Editing a nanobody against bacterial ribosome-binding factor A

Target, ribosome-binding factor A: MKLVTKRQARVGDLLARTIAEMIHRKIKDPRIDGVTITGVDVSMDLKIGRVFFCIHNEDNRDQAQQGLDSSAGYLRHELRKMLRLKNVPVLSFQYDTSFEYGSKIDSILEDIEKDEKPGS

Starting nanobody (both chains are numbered sequentially, without an antibody scheme): QWQLVESGGGLVQAGGSLRLSCTASGFDFELRNMAWYRQTAGNEREWVAFITSIVFTRYAKSVKGRFTISRDNAKNTVYLQMNSLKPEDTAVYYCATIYRHTLRAEEFDYWGQGTPVTVSS

Here is the predicted structure of the unmutated complex.
């Protein structure tokens, strides 16, 4: 069990709320229309922020990922200005698969991890 | 010390409703993700509902549309409103807390002792 520091939790919460607002108000990339930020996990050293997202139309998942990735630098720059933080975590966007497919998807992923890919 | 105390369980007829509460102490509740799990004898715990610190919610397929998770940060309490209850919902219900964005039960930081719910036909 890994404990999360108060600082990690506060930075994560602040990033989640601020990024969600910025996506709706400042970014005009049509690829991220309909994206909802579901949470942010910040690394122990505060250098990386893993930003989870979902989208209403799952067919647009890859386009949303690409749009968010291309916006990551801009978002980080704006976050630095808005939050008056010297060191804003690097943003890494991940589609939120935790809930979407249930146990079937988790079982497939566990099988892959256990069996190792054939790597010849 | 960290505490999670579930309440509101009991016996109810099929089609009825119950509201479970889980009151937290000893940590910064408003920054934490919260979940409800349930367990029947001889089985592993089953995820029921999840709510993030930013009040994003998700539900297991078996309860979606019937159950609602919510939180009141002023009272350090997470709720599970259970409507249209079925005999299959009979279980001990546990609340749990985690910072990370995951449903892996082994990664949850702390668990309550549980509150039993029995749904009679």
């Amino acid at each position: 069990m890994k404990l999360v520091t108060k600082r990690q939790a506060r930075v994560g919460d602040l990033l989640a709320r601020t990024i969600a607002e910025m996506i709706h108000r400042k970014i005009k990339d049509p690829r991220i229309d309909g994206v909802t930020i579901t949470g942010v996990d910040v690394s122990m050293d505060l250098k990386i922020g893993r930003v989870f997202f979902c989208i209403h139309n799952e067919d647009n998942r890859d386009q949303a990922q690409q749009g968010l990735d291309s916006s990551a630098g801009y978002l980080r720059h704006e976050l630095r200005k808005m939050l008056r933080l010297k060191n804003v975590p690097v943003l890494s966007f991940q589609y939120d698969t935790s809930f979407e497919y249930g146990s079937k998807i988790d079982s497939i992923l566990e099988d892959i991890e256990k069996d190792e890919k054939p790597g010849s | 010390q960290w505490q999670l105390v579930e309440s509101g369980g009991g016996l109810v007829q099929a089609g009825g409703s119950l509201r479970l509460s889980c009151t937290a102490s000893g940590f910064d509740f408003e920054l934490r993700n919260m979940a409800w799990y349930r367990q029947t004898a001889g089985n592993e715990r089953e995820w029921v509902a999840f709510i993030t610190s930013i009040v994003f919610t998700r539900y297991a397929k078996s309860v979606k549309g019937r159950f609602t998770i919510s939180r009141d940060n002023a009272k350090n309490t997470v709720y599970l409103q259970m409507n249209s209850l079925k005999p299959e919902d009979t279980a001990v219900y546990y609340c749990a807390t985690i910072y990370r964005h995951t449903l892996r039960a082994e990664e949850f930081d702390y668990w309550g002792q549980g509150t039993p719910v029995t749904v009679s036909s």

All structures and effects on binding described here are computed, and only experiments could confirm them.

1. F56Q, in CDR2, is predicted to weaken binding relative to the starting design, which remains the template. The binder's Phe56 lies against target Thr36, Thr38 and Cys54, whereas glutamine reaches only Thr38. Binder Asp28 also loses its packing against target Lys6. A flexible polar chain probably covers this patch less well than an aromatic ring.

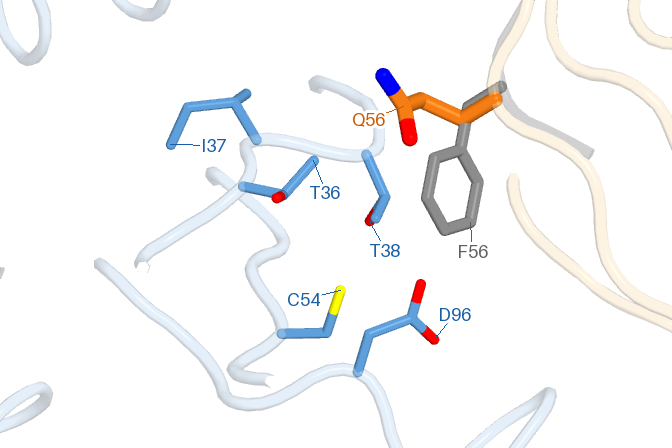
F56Q beside target Thr36, Thr38 and Cys54, with the old side chain gray, the new one orange and target residues blue. Only one of the repeated predictions is pictured each time, with dashes for its possible hydrogen bonds; the discussion ignores those that don't recur across predictions.

2. D109Y, in CDR3, is predicted to weaken binding greatly. Binder Asp109 only grazes target Met1, and the tyrosine candidate cannot be placed reliably on the target. So slight a contact does not explain so large a loss.

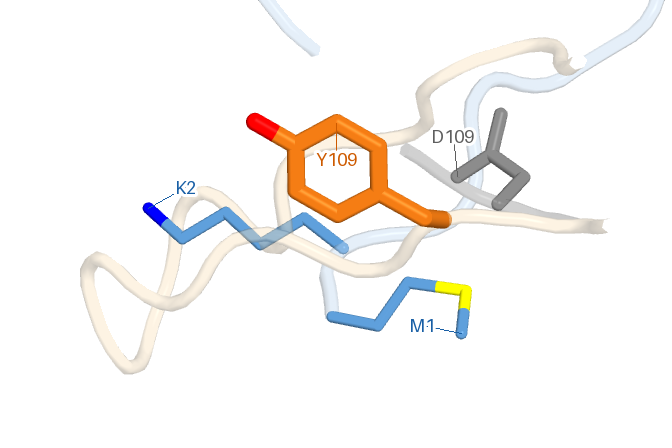
D109Y near target Met1 and Lys2, with the candidate overlaid on the template's pose.

3. S53T, R58A and R104K together are predicted to strengthen binding, and all three enter the template. Binder Thr53 keeps the serine's hydrogen bond to target Asp13 and its backbone hydrogen bond with Arg17. Binder Ala58 still meets target Phe99, while position 104 has no lasting contact before or after. Elsewhere, binder Ile54 gains target Ile37 and binder His101 forms a hydrogen bond to target Thr38. These gains may outweigh binder Arg100 approaching the similarly charged target Arg50 and binder Asp28 no longer resting on target Lys6. No single edit can be credited.

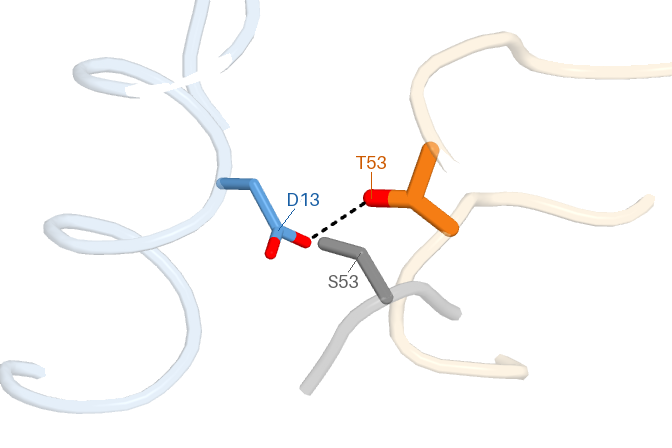
S53T beside target Asp13.

4. With T57I, in CDR2, binding is predicted to weaken sharply. Binder Thr57 has no stable partner on the target, and isoleucine merely brushes target Ile105, Ser107 and Ile108. The nanobody shifts, gaining contacts with target Lys6 and Ile105 but losing packing against Asp13 and Ile37 and a backbone hydrogen bond with Ser98. The new hydrophobic group may favor a position that fits the main site less well.

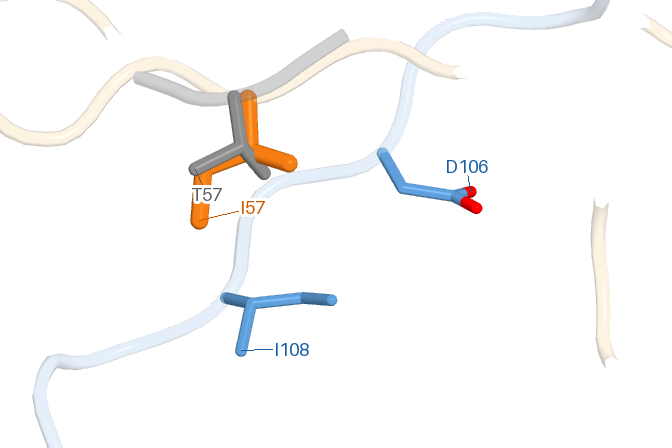
T57I near target Asp106 and Ile108.

5. T52Q, also in CDR2, is predicted to weaken binding substantially. Binder Thr52 lightly touches target Thr38, and the longer glutamine skims Ala16, Thr38, Gly39 and Val40 without settling on any. The binder moves, and although its His101 bonds to the backbone of target Thr38, its Leu31, Ile54 and Phe56 lose target Asp13, Ile37 and Cys54, respectively. Glutamine may be too long for this space.

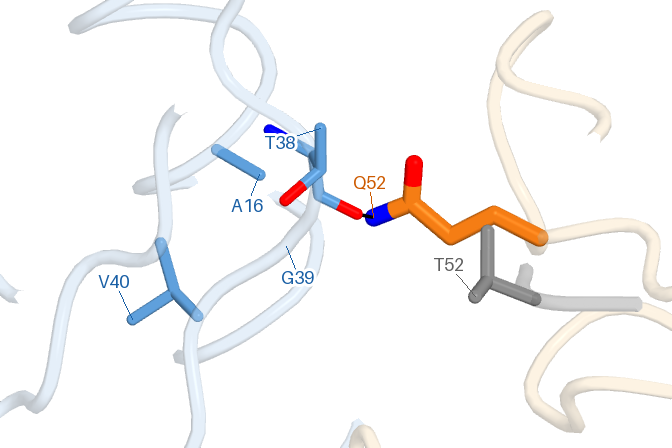
T52Q among target Ala16, Thr38, Gly39 and Val40.

6. Combining Y59F, Y99T and T102L is predicted to weaken binding greatly, and leaves no dependable pose. Of these binder positions, only Tyr99 steadily engages the target in the template, lying against Val4, Ala9 and Asp41 and hydrogen bonding to the Val42 backbone. Threonine lacks that reach, making Y99T a plausible cause, though the other edits may contribute.

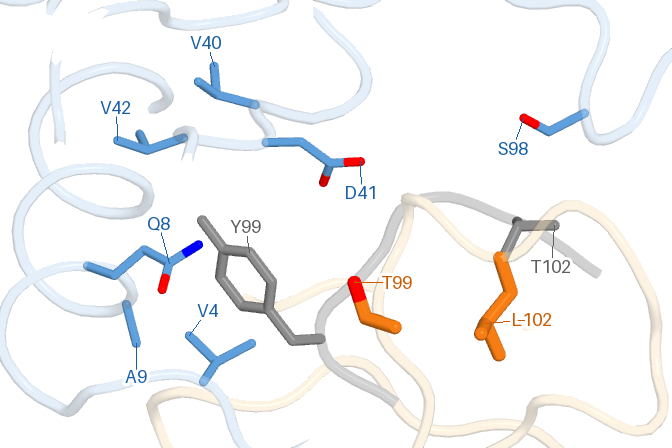
Y99T and T102L overlaid on the template's pose, near target Val4, Ala9, Asp41, Val42 and Ser98.

7. A candidate carrying T52N, A58R and H101F is predicted to weaken binding severely. Its placement is uncertain, so only the old contacts offer clues. Binder Thr52 grazes target Thr38, and binder Ala58 meets target Phe99. Binder His101 does much more: it nestles against target Thr38, Phe52 and Phe99, hydrogen bonds to Thr38 and Asp96, and makes backbone hydrogen bonds with Asp41 and Ser98. Phenylalanine lacks histidine's polar ring nitrogens, which could account for part of the loss.

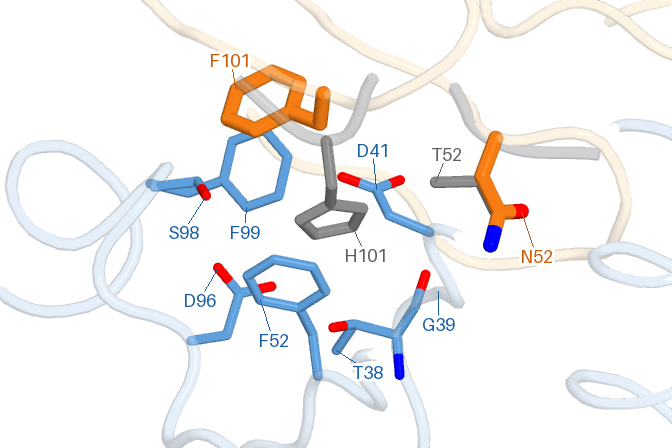
H101F and T52N overlaid on the template's pose, near target Thr38, Phe52, Asp96 and Phe99.

8. Y99N, in CDR3, is predicted to weaken binding by a wide margin. Asparagine touches target Val4 and bonds to its backbone, but gives up the tyrosine's contacts with Ala9, Asp41 and Val42. Binder Leu31 and Ile54 also lose target Asp13 and Ile37. Binder Arg100 leaves target Arg50 and bonds to the backbone of target Lys2, evidently without compensating. Position 99 seems to need a side chain that spans the target's helix and strand.

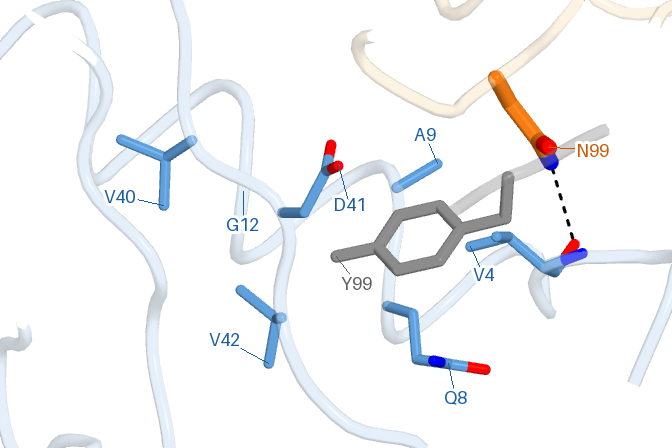
Y99N near target Val4, Ala9, Asp41 and Val42.

9. V55D, in CDR2, is predicted to strengthen binding and joins the template. Neither valine nor aspartate holds a persistent contact with the target, so the contacts do not explain the gain. Aspartate generally suits a water-exposed loop position better than valine, but that is only a possibility here.

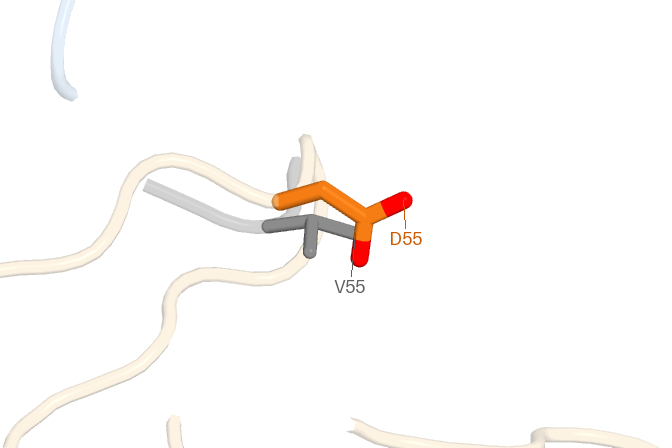
V55D, with no target residue near enough to be drawn.

10. Together, F56L, Y99F and R100K are predicted to weaken binding greatly, and no trustworthy pose emerges. In the template, binder Phe56 covers target Thr36, Thr38, Cys54 and Phe99, binder Tyr99 bonds to the backbone of target Val42, and binder Arg100 just reaches target Asp41. Leucine offers less flat surface and phenylalanine lacks tyrosine's hydroxyl. Either could matter, but the edits cannot be separated.

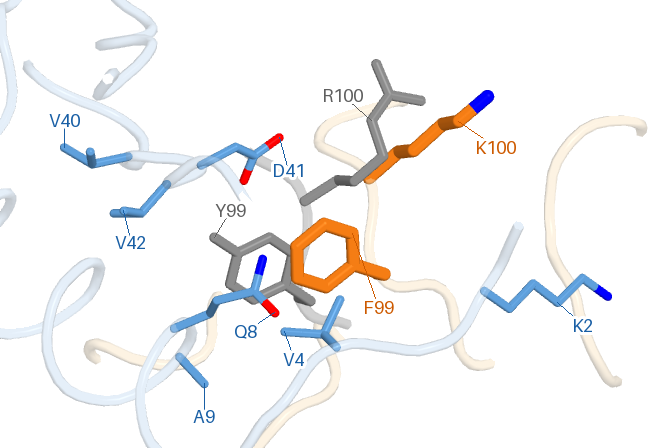
Y99F and R100K near target Val4, Ala9, Asp41 and Val42.

11. T52N on its own is predicted to weaken binding. Asparagine turns the threonine's faint contact with target Thr38 into a hydrogen bond to its backbone, and binder His101 gains packing against target Asp96. However, binder Leu31 loses target Asp13, binder Phe56 loses target Cys54, and binder Tyr99 loses its bond to target Val42. A new hydrogen bond can apparently cost more elsewhere than it earns locally.

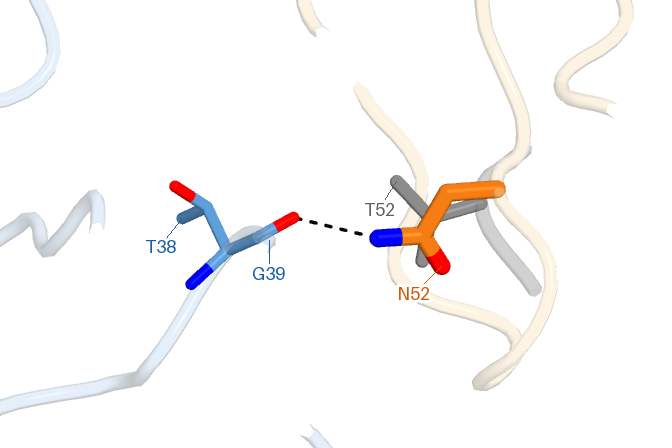
T52N beside target Thr38 and Gly39.

12. L103P, in CDR3, is predicted to weaken binding sharply. The binder's leucine rests on target Ser98 and Phe99, while proline retains only Ser98. Binder Leu31 again loses target Asp13, and binder Tyr99 its bond to target Val42. Proline is shorter and restricts the backbone, which may disturb the loop's fit in this template.

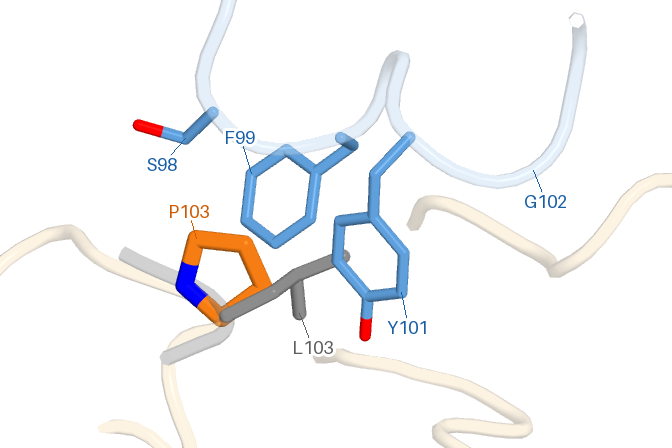
L103P near target Ser98, Phe99, Tyr101 and Gly102.

13. For L103F, the prediction is much weaker binding. Phenylalanine keeps the leucine's contacts with target Ser98 and Phe99, but binder His101 loses its backbone hydrogen bond with that serine. The bulkier ring may displace the neighboring loop, so keeping the same partners does not ensure the same fit.

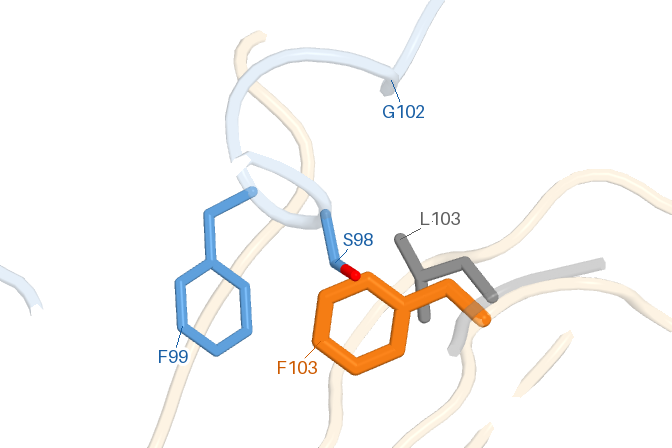
L103F near target Ser98, Phe99 and Gly102.

14. L31Y, F56M and Y99V are jointly predicted to weaken binding greatly. Binder residue 31 moves along the target helix from Ala9, Arg10 and Asp13 to Ala16 and Arg17. Binder Met56 keeps only target Phe99, and binder Val99 only target Val4. In the shifted pose, binder Thr53 loses its hydrogen bonds with target Asp13 and Arg17, and binder Trp47 trades target Phe99 for Ile105. New contacts around target Ser98 and Phe99 seem a poor return for this rearrangement, which cannot be pinned on one edit.

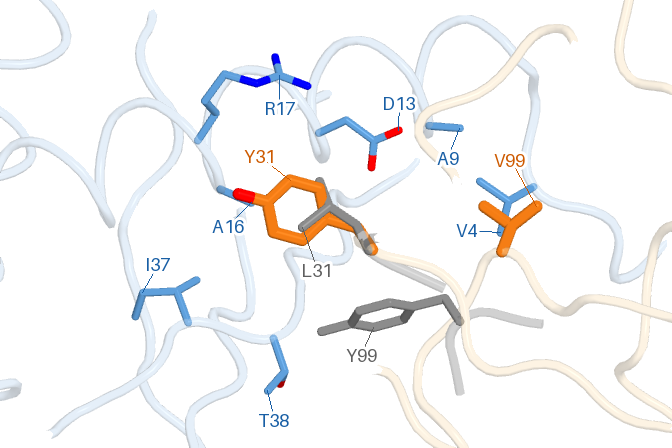
L31Y and Y99V near target Val4, Ala9, Asp13, Ala16 and Arg17, with the template overlaid on the candidate's pose.

15. T52N, I98T and L103P together are predicted to strengthen binding, and this candidate becomes the template. Binder Asn52 bonds to the backbone of target Thr38, and binder Pro103 now reaches both target Ser98 and Phe99. Binder residue 98 has no sustained contact in either form. Binder Asp28 and Leu31 gain target Lys6 and binder Arg100 gains target Val4, while Leu31 leaves target Ala9 and Asp13 and binder Phe56 leaves target Thr36. T52N and L103P are each unfavorable alone, so their effects depend on context. Binder Thr98 may help CDR3 settle differently, but no candidate isolates it.

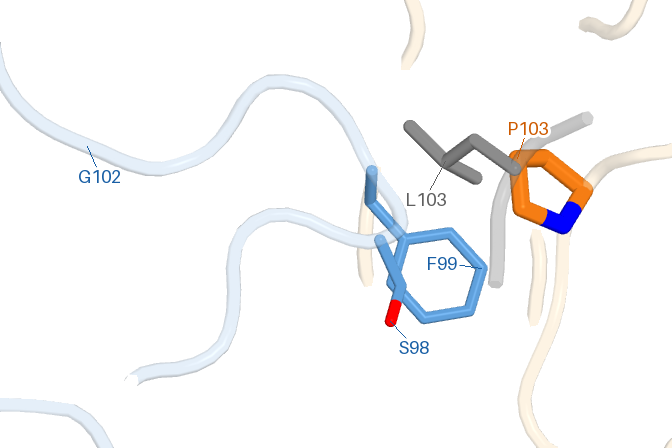
L103P beside target Ser98, Phe99 and Gly102.

16. With D28N, I54G and E107Q, binding is predicted to weaken substantially. Glycine removes the side chain that binder Ile54 lays against target Ala16 and Arg17. Binder Asn28 lacks the aspartate's negative charge and only brushes target Lys6, while binder position 107 has no regular partner either way. Lost hydrophobic cover on the helix is a likely contributor, though the charge changes may also count.

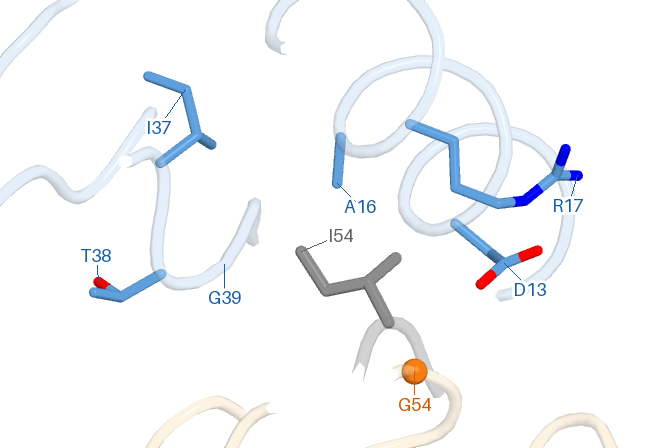
I54G near target Asp13, Ala16, Arg17 and Thr38.

17. H101F by itself is predicted to weaken binding greatly. Phenylalanine still sits against target Thr38, Phe52 and Phe99 and also touches Asp96, but the histidine's hydrogen bond to Asp96 and backbone hydrogen bond with Asp41 disappear. A nonpolar ring now lies beside an acidic residue, suggesting that this site needs polar bonding as well as aromatic shape.

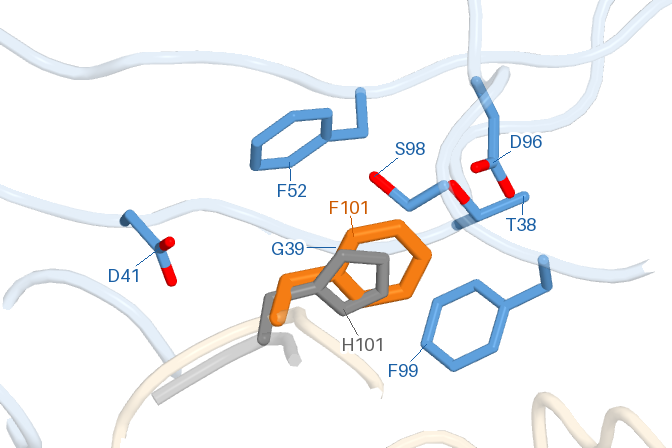
H101F among target Thr38, Asp41, Phe52, Asp96 and Phe99.

The best design is candidate 15, which carries T52N, S53T, V55D, R58A, I98T, L103P and R104K. It is predicted to bind much more strongly than the starting nanobody, and its interface is modelled with confidence.

Final sequence: QWQLVESGGGLVQAGGSLRLSCTASGFDFELRNMAWYRQTAGNEREWVAFINTIDFTAYAKSVKGRFTISRDNAKNTVYLQMNSLKPEDTAVYYCATTYRHTPKAEEFDYWGQGTPVTVSS

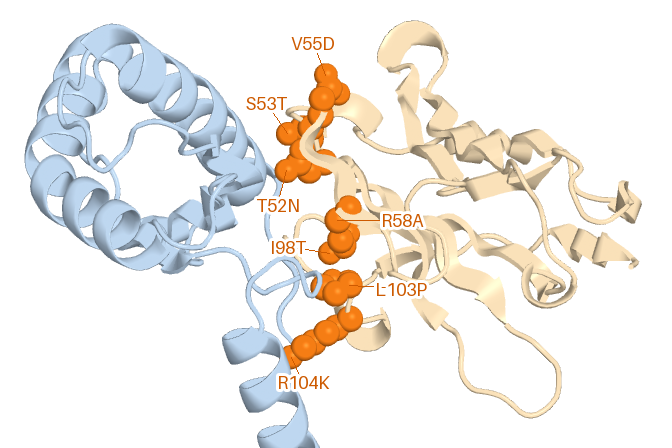
The whole final complex, with the target pale blue, the binder pale orange and side chains that differ from the start as orange spheres.

The predictions favor a binder that bridges the target's helix and strands with rings that can also hydrogen bond. Binder His101 fits against target Thr38, Phe52 and Phe99 while bonding to Asp96 and Asp41. Binder Tyr99 covers target Val4 and Ala9, and its size may matter most, since its bond to target Val42 is absent from the final design. Between them, binder Arg100 forms a salt bridge with target Asp41 despite the nearby target Arg50.

Along the helix, the favored design has hydrophobic side chains at binder Leu31 and Ile54, a small hydroxyl at binder Thr53 for target Asp13, and binder Asp28 beside target Lys6. Target Phe99 is surrounded by the binder's aromatic Trp47, Phe50 and Phe56 and its compact Ala58 and Pro103. Away from direct contact, aspartate is preferred to valine at binder position 55.

On the binder, the predictions argue against glutamine at 52 or 56, isoleucine at 57, a short side chain at 99, phenylalanine at 101 or 103, and tyrosine at 109. They favor Asn52 and Pro103 only as a set with Thr98, so an edit that is unfavorable alone can still belong in a better combination.